Redesigning a minibinder for an ECF sigma-70 factor, one candidate at a time

The target is an RNA polymerase sigma-70 factor of the ECF subfamily, from Gammaproteobacteria.

Target sequence: MSRPITLETVYKAHHPWLSSWLQKRLGCHAQAADIAQDAFIKLLVKPQHFSQLDDAKAFITTIAKGLCIDHWRRKKIEQAWLESMQQAADTVTLDEAEQRVIIDTLIVLDEWLAKLPQEVSHAFIASQVQGFTYAEIAQQLNLSERTIKRYIAQALVHCAKLAI
Starting binder, 80 residues: DEEKLEVVEAWIMLTEIYAERHAKNIARNEEKKKEAEGDEEKTKKYARQIKYFSKALGDKREELAIYRALAEIIREKIAQ

Structure prediction before any mutation:
Amino acid sequence: MSRPITLETVYKAHHPWLSSWLQKRLGCHAQAADIAQDAFIKLLVKPQHFSQLDDAKAFITTIAKGLCIDHWRRKKIEQAWLESMQQAADTVTLDEAEQRVIIDTLIVLDEWLAKLPQEVSHAFIASQVQGFTYAEIAQQLNLSERTIKRYIAQALVHCAKLAI
Amino acid sequence: DEEKLEVVEAWIMLTEIYAERHAKNIARNEEKKKEAEGDEEKTKKYARQIKYFSKALGDKREELAIYRALAEIIREKIAQ
Repeated sequence: MSRPITLETVYKAHHPWLSSWLQKRLGCHAQAADIAQDAFIKLLVKPQHFSQLDDAKAFITTIAKGLCIDHWRRKKIEQAWLESMQQAADTVTLDEAEQRVIIDTLIVLDEWLAKLPQEVSHAFIASQVQGFTYAEIAQQLNLSERTIKRYIAQALVHCAKLAI
Repeated sequence: DEEKLEVVEAWIMLTEIYAERHAKNIARNEEKKKEAEGDEEKTKKYARQIKYFSKALGDKREELAIYRALAEIIREKIAQ
């Protein structure tokens, strides 16, 4: 009589290894614990049939890799915006609560962009997060300003559909 | 969805910040152009900067119009 491997069994077998693996990639114990938990929650929400613990390990590792990529992408957005705002001579002073709202908003916008082509997403982030002009972005990407304007319009239409 | 409205409203605020940055650059260059009266090279330099930032400000104002319309659509949806 064969029965599927339970989530509890997978957790007990692989959680300690996964937490350690994540800690090495992220450099933070708390973030590693959070991402490990999120990986197992994803497995709970979308149940899988595993005949071997090694198959479960491969699956949970793939989920965790995706979560790490998402984590670093979010950190890049936060860092890019903070660097842009350190040019205080030409920007408005924001209190701590306003900064948190803006950063959280930029993270949501980046998530909305996840399915767009890389050049479109790059142009949108440079414009909306970093505050570059269309001319500056055109130079960065070695494209025409008209192409950048088209990319921004494409991203805006996409985000509008998700907002509505 | 009130959460989506909060995102769009914060997006408007951020876009307004960048628009104001361009407006300040225009004002600064207009001031320097007046101070450079009589120096044709500096006057032309500052005029080019004013034109550059005026275009950038116009682009941000076009974006704002779209975002504000989006916020209004969401507000009407919530009110229903």

Every structure and binding effect described here is computed; the effects are plausible, but none has been measured.

1. According to the structural model, Y18F leaves binding to the target unaffected, so the incumbent stays. Tyr18 sits on the binder's helix 1, where its side chain hydrogen-bonds to the backbone of target Val129 and rests against Gln130 and Gly131. Phe18 cannot make that hydrogen bond, but its ring still covers all three residues. The shared aromatic surface probably matters more here than the hydroxyl.

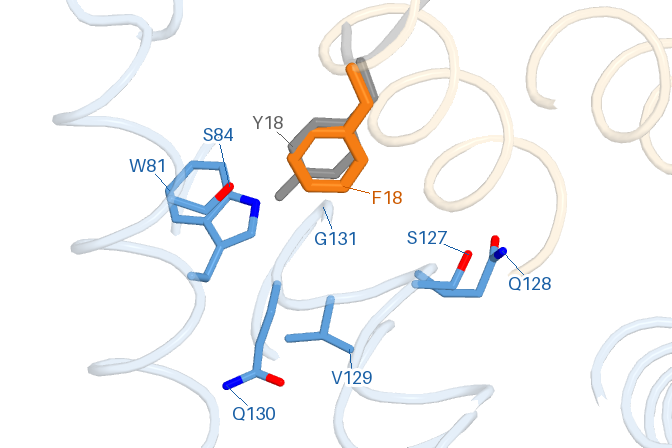
Y18F with target residues Val129, Gln130 and Gly131; the old side chain is gray, the new one orange and the target's residues blue. Only one of the repeated predictions is pictured each time, with dashes for its possible hydrogen bonds; the text goes by what most predictions agree on, which may be fewer bonds.

2. Bottom line on Y18M + E20K: much poorer predicted binding. The incumbent stays. Before the swaps, Tyr18 holds the Val129 stretch and Glu20, also on helix 1, lies against target Val92. With both changed, the model no longer settles on a trustworthy arrangement, so there are no new contacts to interpret. Losing the tyrosine's hydrogen bond is unlikely to be the whole story, since Y18F loses it at no predicted cost. Losing the aromatic ring may matter, but E20K could be just as responsible.

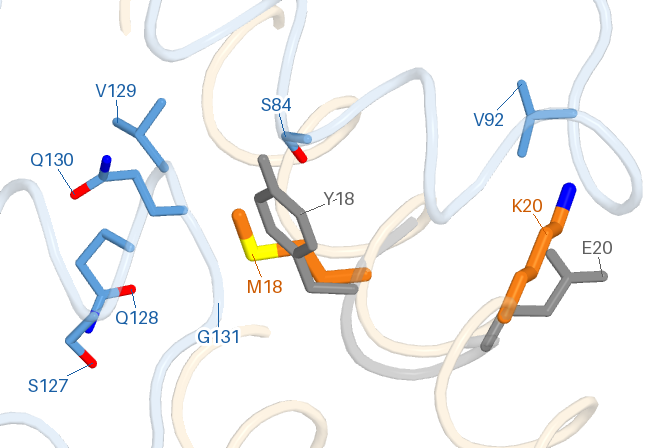
Y18M and E20K near target residues Val92, Val129, Gln130 and Gly131.

3. A10F / the target: no predicted effect. The incumbent keeps its place. Ala10, on helix 1, makes a small contact with target Thr105. Phe10 reaches further, touching Ile102 and Leu106 as well. Meanwhile, binder Leu14 gives up its contacts with those same two residues, and Ile17 lets go of Leu94. The likely reading is a trade: the larger side chain takes over surface that its neighbors were already using.

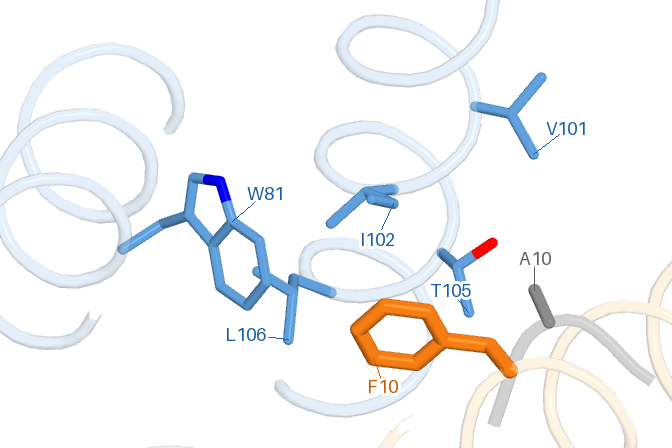
A10F with target residues Ile102, Thr105 and Leu106.

4. Predicted outcome of D59H: stabilizes the complex with the target. The gain is a plain one, and His59 is carried forward in the new incumbent. Position 59 is on helix 2, facing target Tyr134. Both Asp59 and His59 rest against that tyrosine, and the only other listed change is a lost contact between binder Leu70 and target Ile164. The contacts therefore don't explain the improvement.

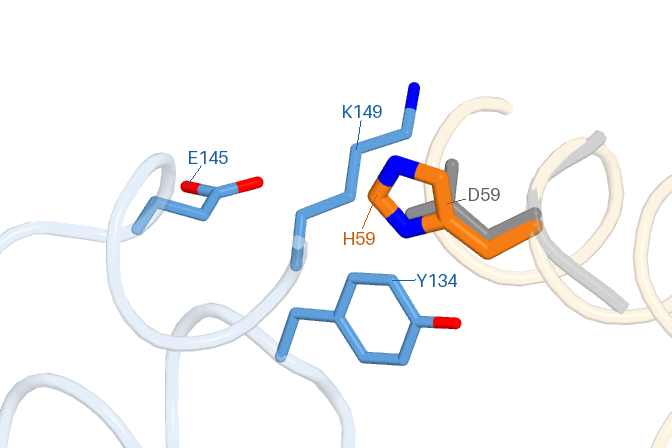
D59H beside target residues Tyr134, Glu145 and Lys149.

5. Let's talk about E63L + Y67Q. Together they are predicted to hurt binding to the target, and the incumbent stays. Both positions are on helix 2. Glu63 hydrogen-bonds to target Gln128 and Tyr134, while Tyr67 bonds to Gln128 and covers Leu156. Leu63 swaps its polar contacts for a greasy one with Leu156, and Gln67 only grazes Gln128. The likely problem is that hydrogen bonds vanish without enough in return, though the pair can't say which swap costs more.

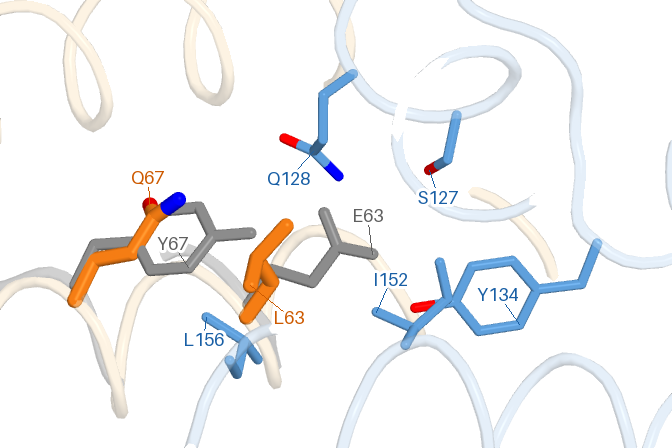
E63L and Y67Q with target residues Gln128, Tyr134 and Leu156.

6. According to the structural model, L14F + Y67A sharply decreases binding to the target, leaving the incumbent in place. On helix 1, Leu14 nestles against target Trp81, Ile102 and Leu106. Phe14 loses Trp81 but picks up Thr105, Leu109 and Gln128. On helix 2, Ala67 keeps no lasting contact, giving up both the hydrogen bond to Gln128 and the cover over Leu156. Binder Trp11 also loses its hydrogen bond to Gln128. Since Phe14 makes plenty of contacts, the missing tyrosine is a reasonable suspect, but the two swaps are not separated.

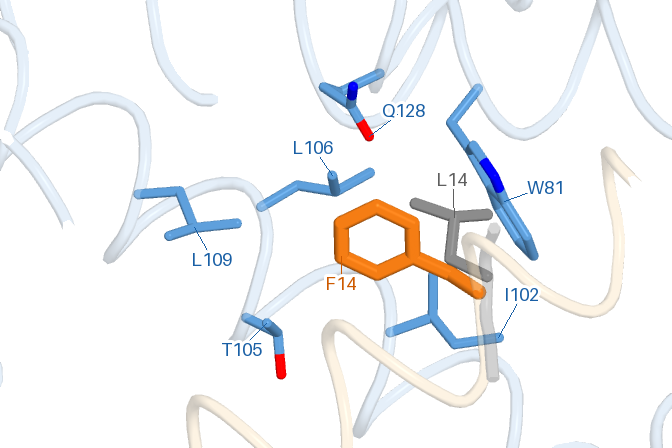
L14F among target residues Trp81, Ile102, Thr105, Leu106, Leu109 and Gln128.

7. Bottom line on A10V: predicted binding unaffected, and no change of incumbent. Val10 keeps the alanine's contact with target Thr105 and adds Ile102. Elsewhere, binder Tyr18 gains a hydrogen bond to Ser84, while Ile17 drops Leu94. As with A10F, extra greasy bulk finds more to touch without a predicted benefit, perhaps because small gains and losses cancel.

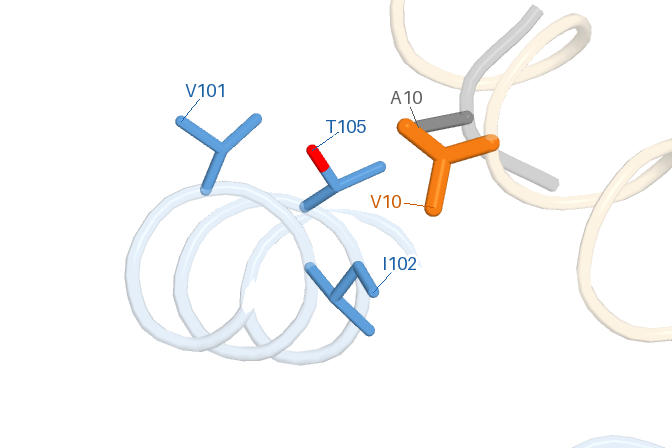
A10V with target residues Ile102 and Thr105.

8. R28I / the target: no predicted effect. The incumbent remains. Arg28, toward the end of helix 1, only grazes target Ala89, and Ile28 has no lasting contact at all. Nearby, binder Lys24 lets go of Asp90, while Leu70 on helix 2 regains Ile164. The simplest inference is that a side chain doing so little at the interface can be replaced cheaply.

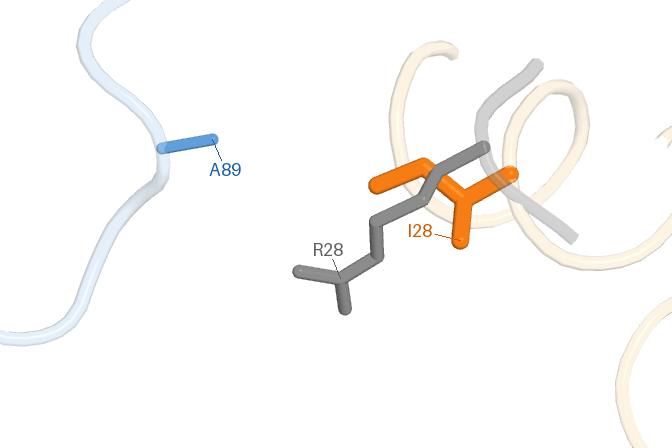
R28I near target residue Ala89.

9. Predicted outcome of W11L + I17K: stabilizes the complex with the target. It is a plain gain, and both swaps join His59 in the new incumbent. On helix 1, Trp11 covers target Leu109, Phe124, Leu156 and Cys159 and hydrogen-bonds to Gln128; Leu11 keeps only Leu109. Ile17 touches Leu94, whereas Lys17 touches Val92 and Leu94 and forms a salt bridge with Glu98. Opposite charges meeting at Glu98 offer a likely reason for the gain, but the swaps arrive together, so neither earns sole credit.

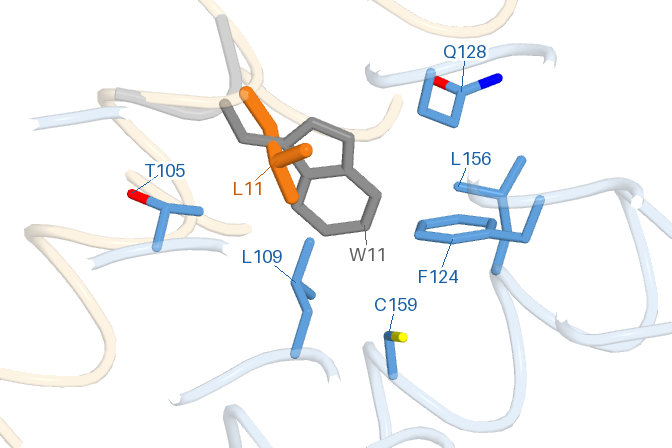
W11L with target residues Leu109, Phe124, Gln128, Leu156 and Cys159.

10. Let's talk about L11K + I74S. The pair is predicted to hurt binding to the target badly, and the incumbent stays. Leu11 rests on target Leu109, while Ile74, on helix 2, barely meets Ala163. After the swaps the model offers no dependable arrangement, so no new contacts can be read. A charged lysine is a poor match for greasy Leu109, which makes L11K the likelier culprit, though I74S isn't cleared.

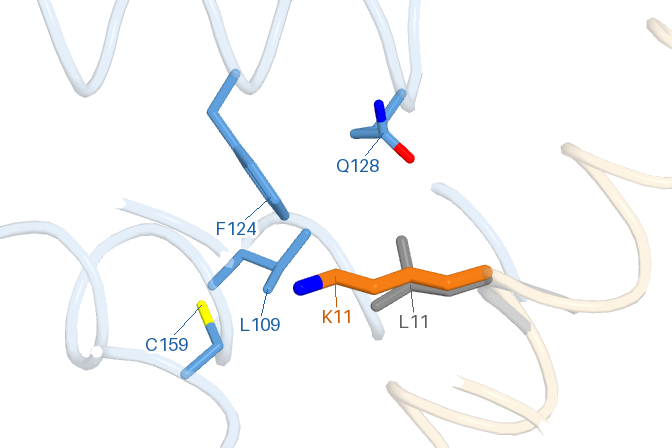
L11K, laid onto the earlier design's pose, with target residues Leu109, Phe124, Gln128 and Cys159.

11. According to the structural model, N25H leaves binding to the target unaffected, and the incumbent holds. Asn25, on helix 1, hydrogen-bonds to target Asp90, and so does His25. Binder Leu70 loses its contact with Ile164 along the way. Both side chains are polar and can satisfy the aspartate, which probably explains the tie.

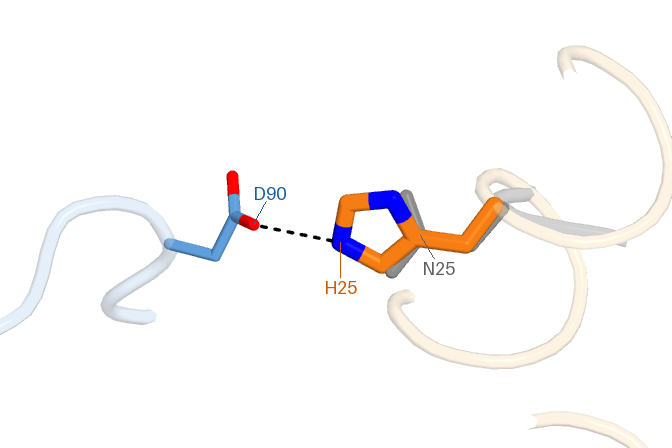
N25H with target residue Asp90.

12. Bottom line on K17I + K77V: poorer predicted binding, so the incumbent stays. Ile17 loses the salt bridge to target Glu98 and only brushes Val92 and Leu94. On helix 2, the side chain of Lys77 hydrogen-bonds to the backbone of Ile164, near the target's end; Val77 has no steady contact. Each swap replaces a charged, bonding side chain with a greasy one that cannot do the same job. That probably accounts for the loss, without showing how it divides.

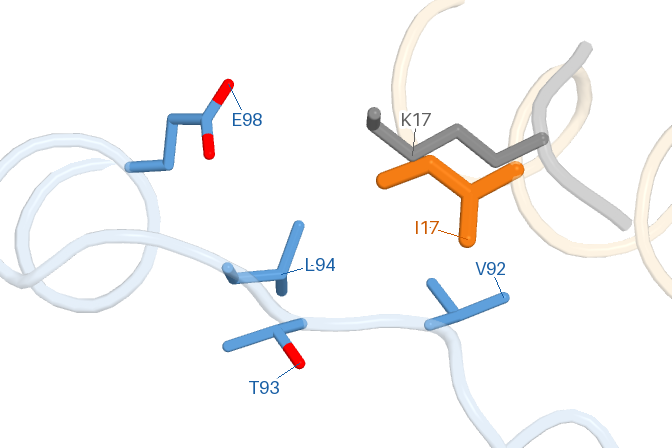
K17I with target residues Val92, Leu94 and Glu98.

13. H22A + H59D / the target: no predicted effect. The incumbent is unchanged. His22, on helix 1, barely meets target Thr133, and Ala22 loses even that. H59D restores the starting residue: Asp59 still rests on Tyr134 and now pairs with Lys149. That salt bridge may make up for the lost histidine. The advantage seen earlier for His59 does not reappear here, although H22A muddies the comparison.

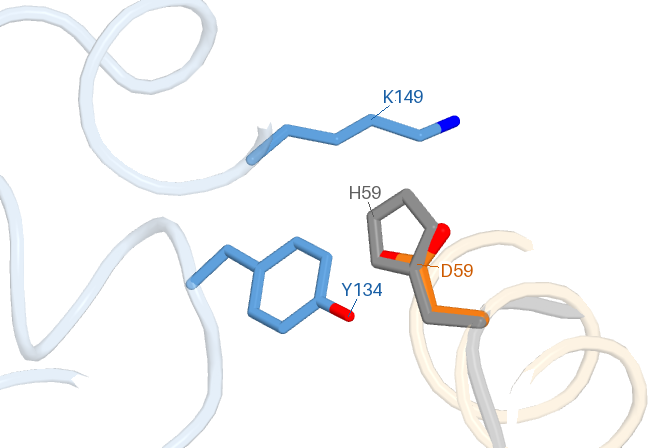
H59D with target residues Tyr134 and Lys149.

14. Predicted outcome of Y18F + I66S: leaves the complex with the target unchanged, and the incumbent stays. Phe18 again gives up the hydrogen bond to the backbone of Val129 while covering Val92, Val129, Gln130 and Gly131 just as Tyr18 does. On helix 2, Ile66 only skims Leu156, and Ser66 makes no lasting contact. The ring's preserved contacts are the likely reason that so little changes.

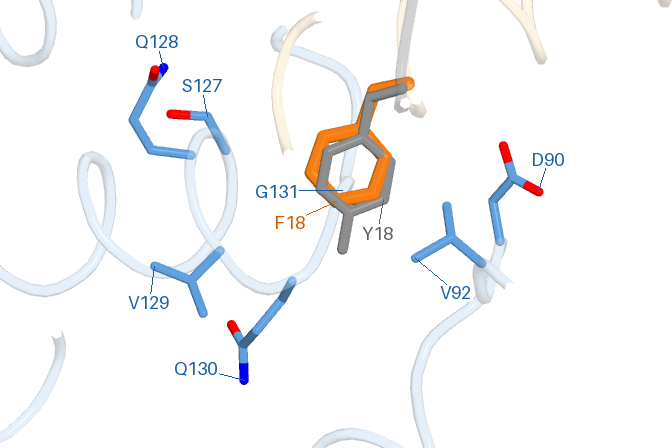
Y18F with target residues Val92, Val129, Gln130 and Gly131.

15. Let's talk about L14M + E63K. Together they are predicted to hurt binding to the target, and the incumbent keeps its place. Met14 holds on to target Ile102 and adds Leu94. Lys63 keeps a hydrogen bond to Tyr134 and touches Leu156, but loses the one to Gln128. Binder Leu11 also drops Leu109. The lost polar contact at Gln128 is a plausible cause, since E63L loses it too, but L14M may contribute.

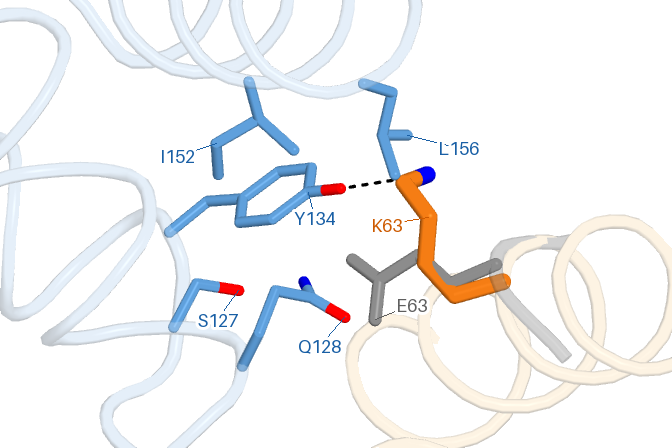
E63K with target residues Gln128, Tyr134 and Leu156.

The overall best is the incumbent from W11L + I17K, which also carries D59H. It is predicted to bind far better than the starting design.

Final design: DEEKLEVVEALIMLTEKYAERHAKNIARNEEKKKEAEGDEEKTKKYARQIKYFSKALGHKREELAIYRALAEIIREKIAQ

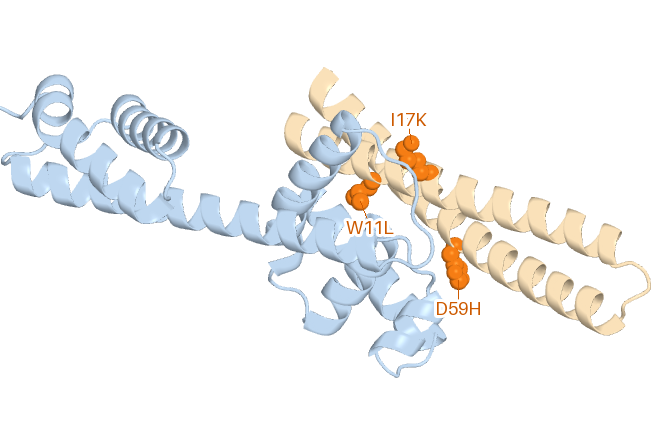
The whole final complex, with the target pale blue, the binder pale orange and the side chains that differ from the start shown as orange spheres.

What does this target want from a binder? The predictions favor two helices with different jobs. On helix 1, position 11 suits a modest greasy side chain against Leu109, and lysine there looks risky. Position 14 also meets greasy surface, and leucine is the safe choice: phenylalanine and methionine appear only in losing pairs. Position 10 gains nothing from added bulk. Position 17 favors lysine, which can pair with Glu98, though every test of it came with another swap. Position 18 wants an aromatic ring, with or without the hydroxyl, and position 25 wants a polar partner for Asp90.

On helix 2, the predictions favor keeping Glu63 and Tyr67 for their hydrogen bonds to Gln128, with the tyrosine also covering Leu156. Lys77 is worth keeping for its bond near the target's end, though it was never tested alone. Position 59 accepts histidine or aspartate in the later design. Positions 22, 28 and 66 look tolerant, as expected where contact is slight. Above all, avoid trading a bonded polar side chain for a greasy one, or placing a charge against Leu109.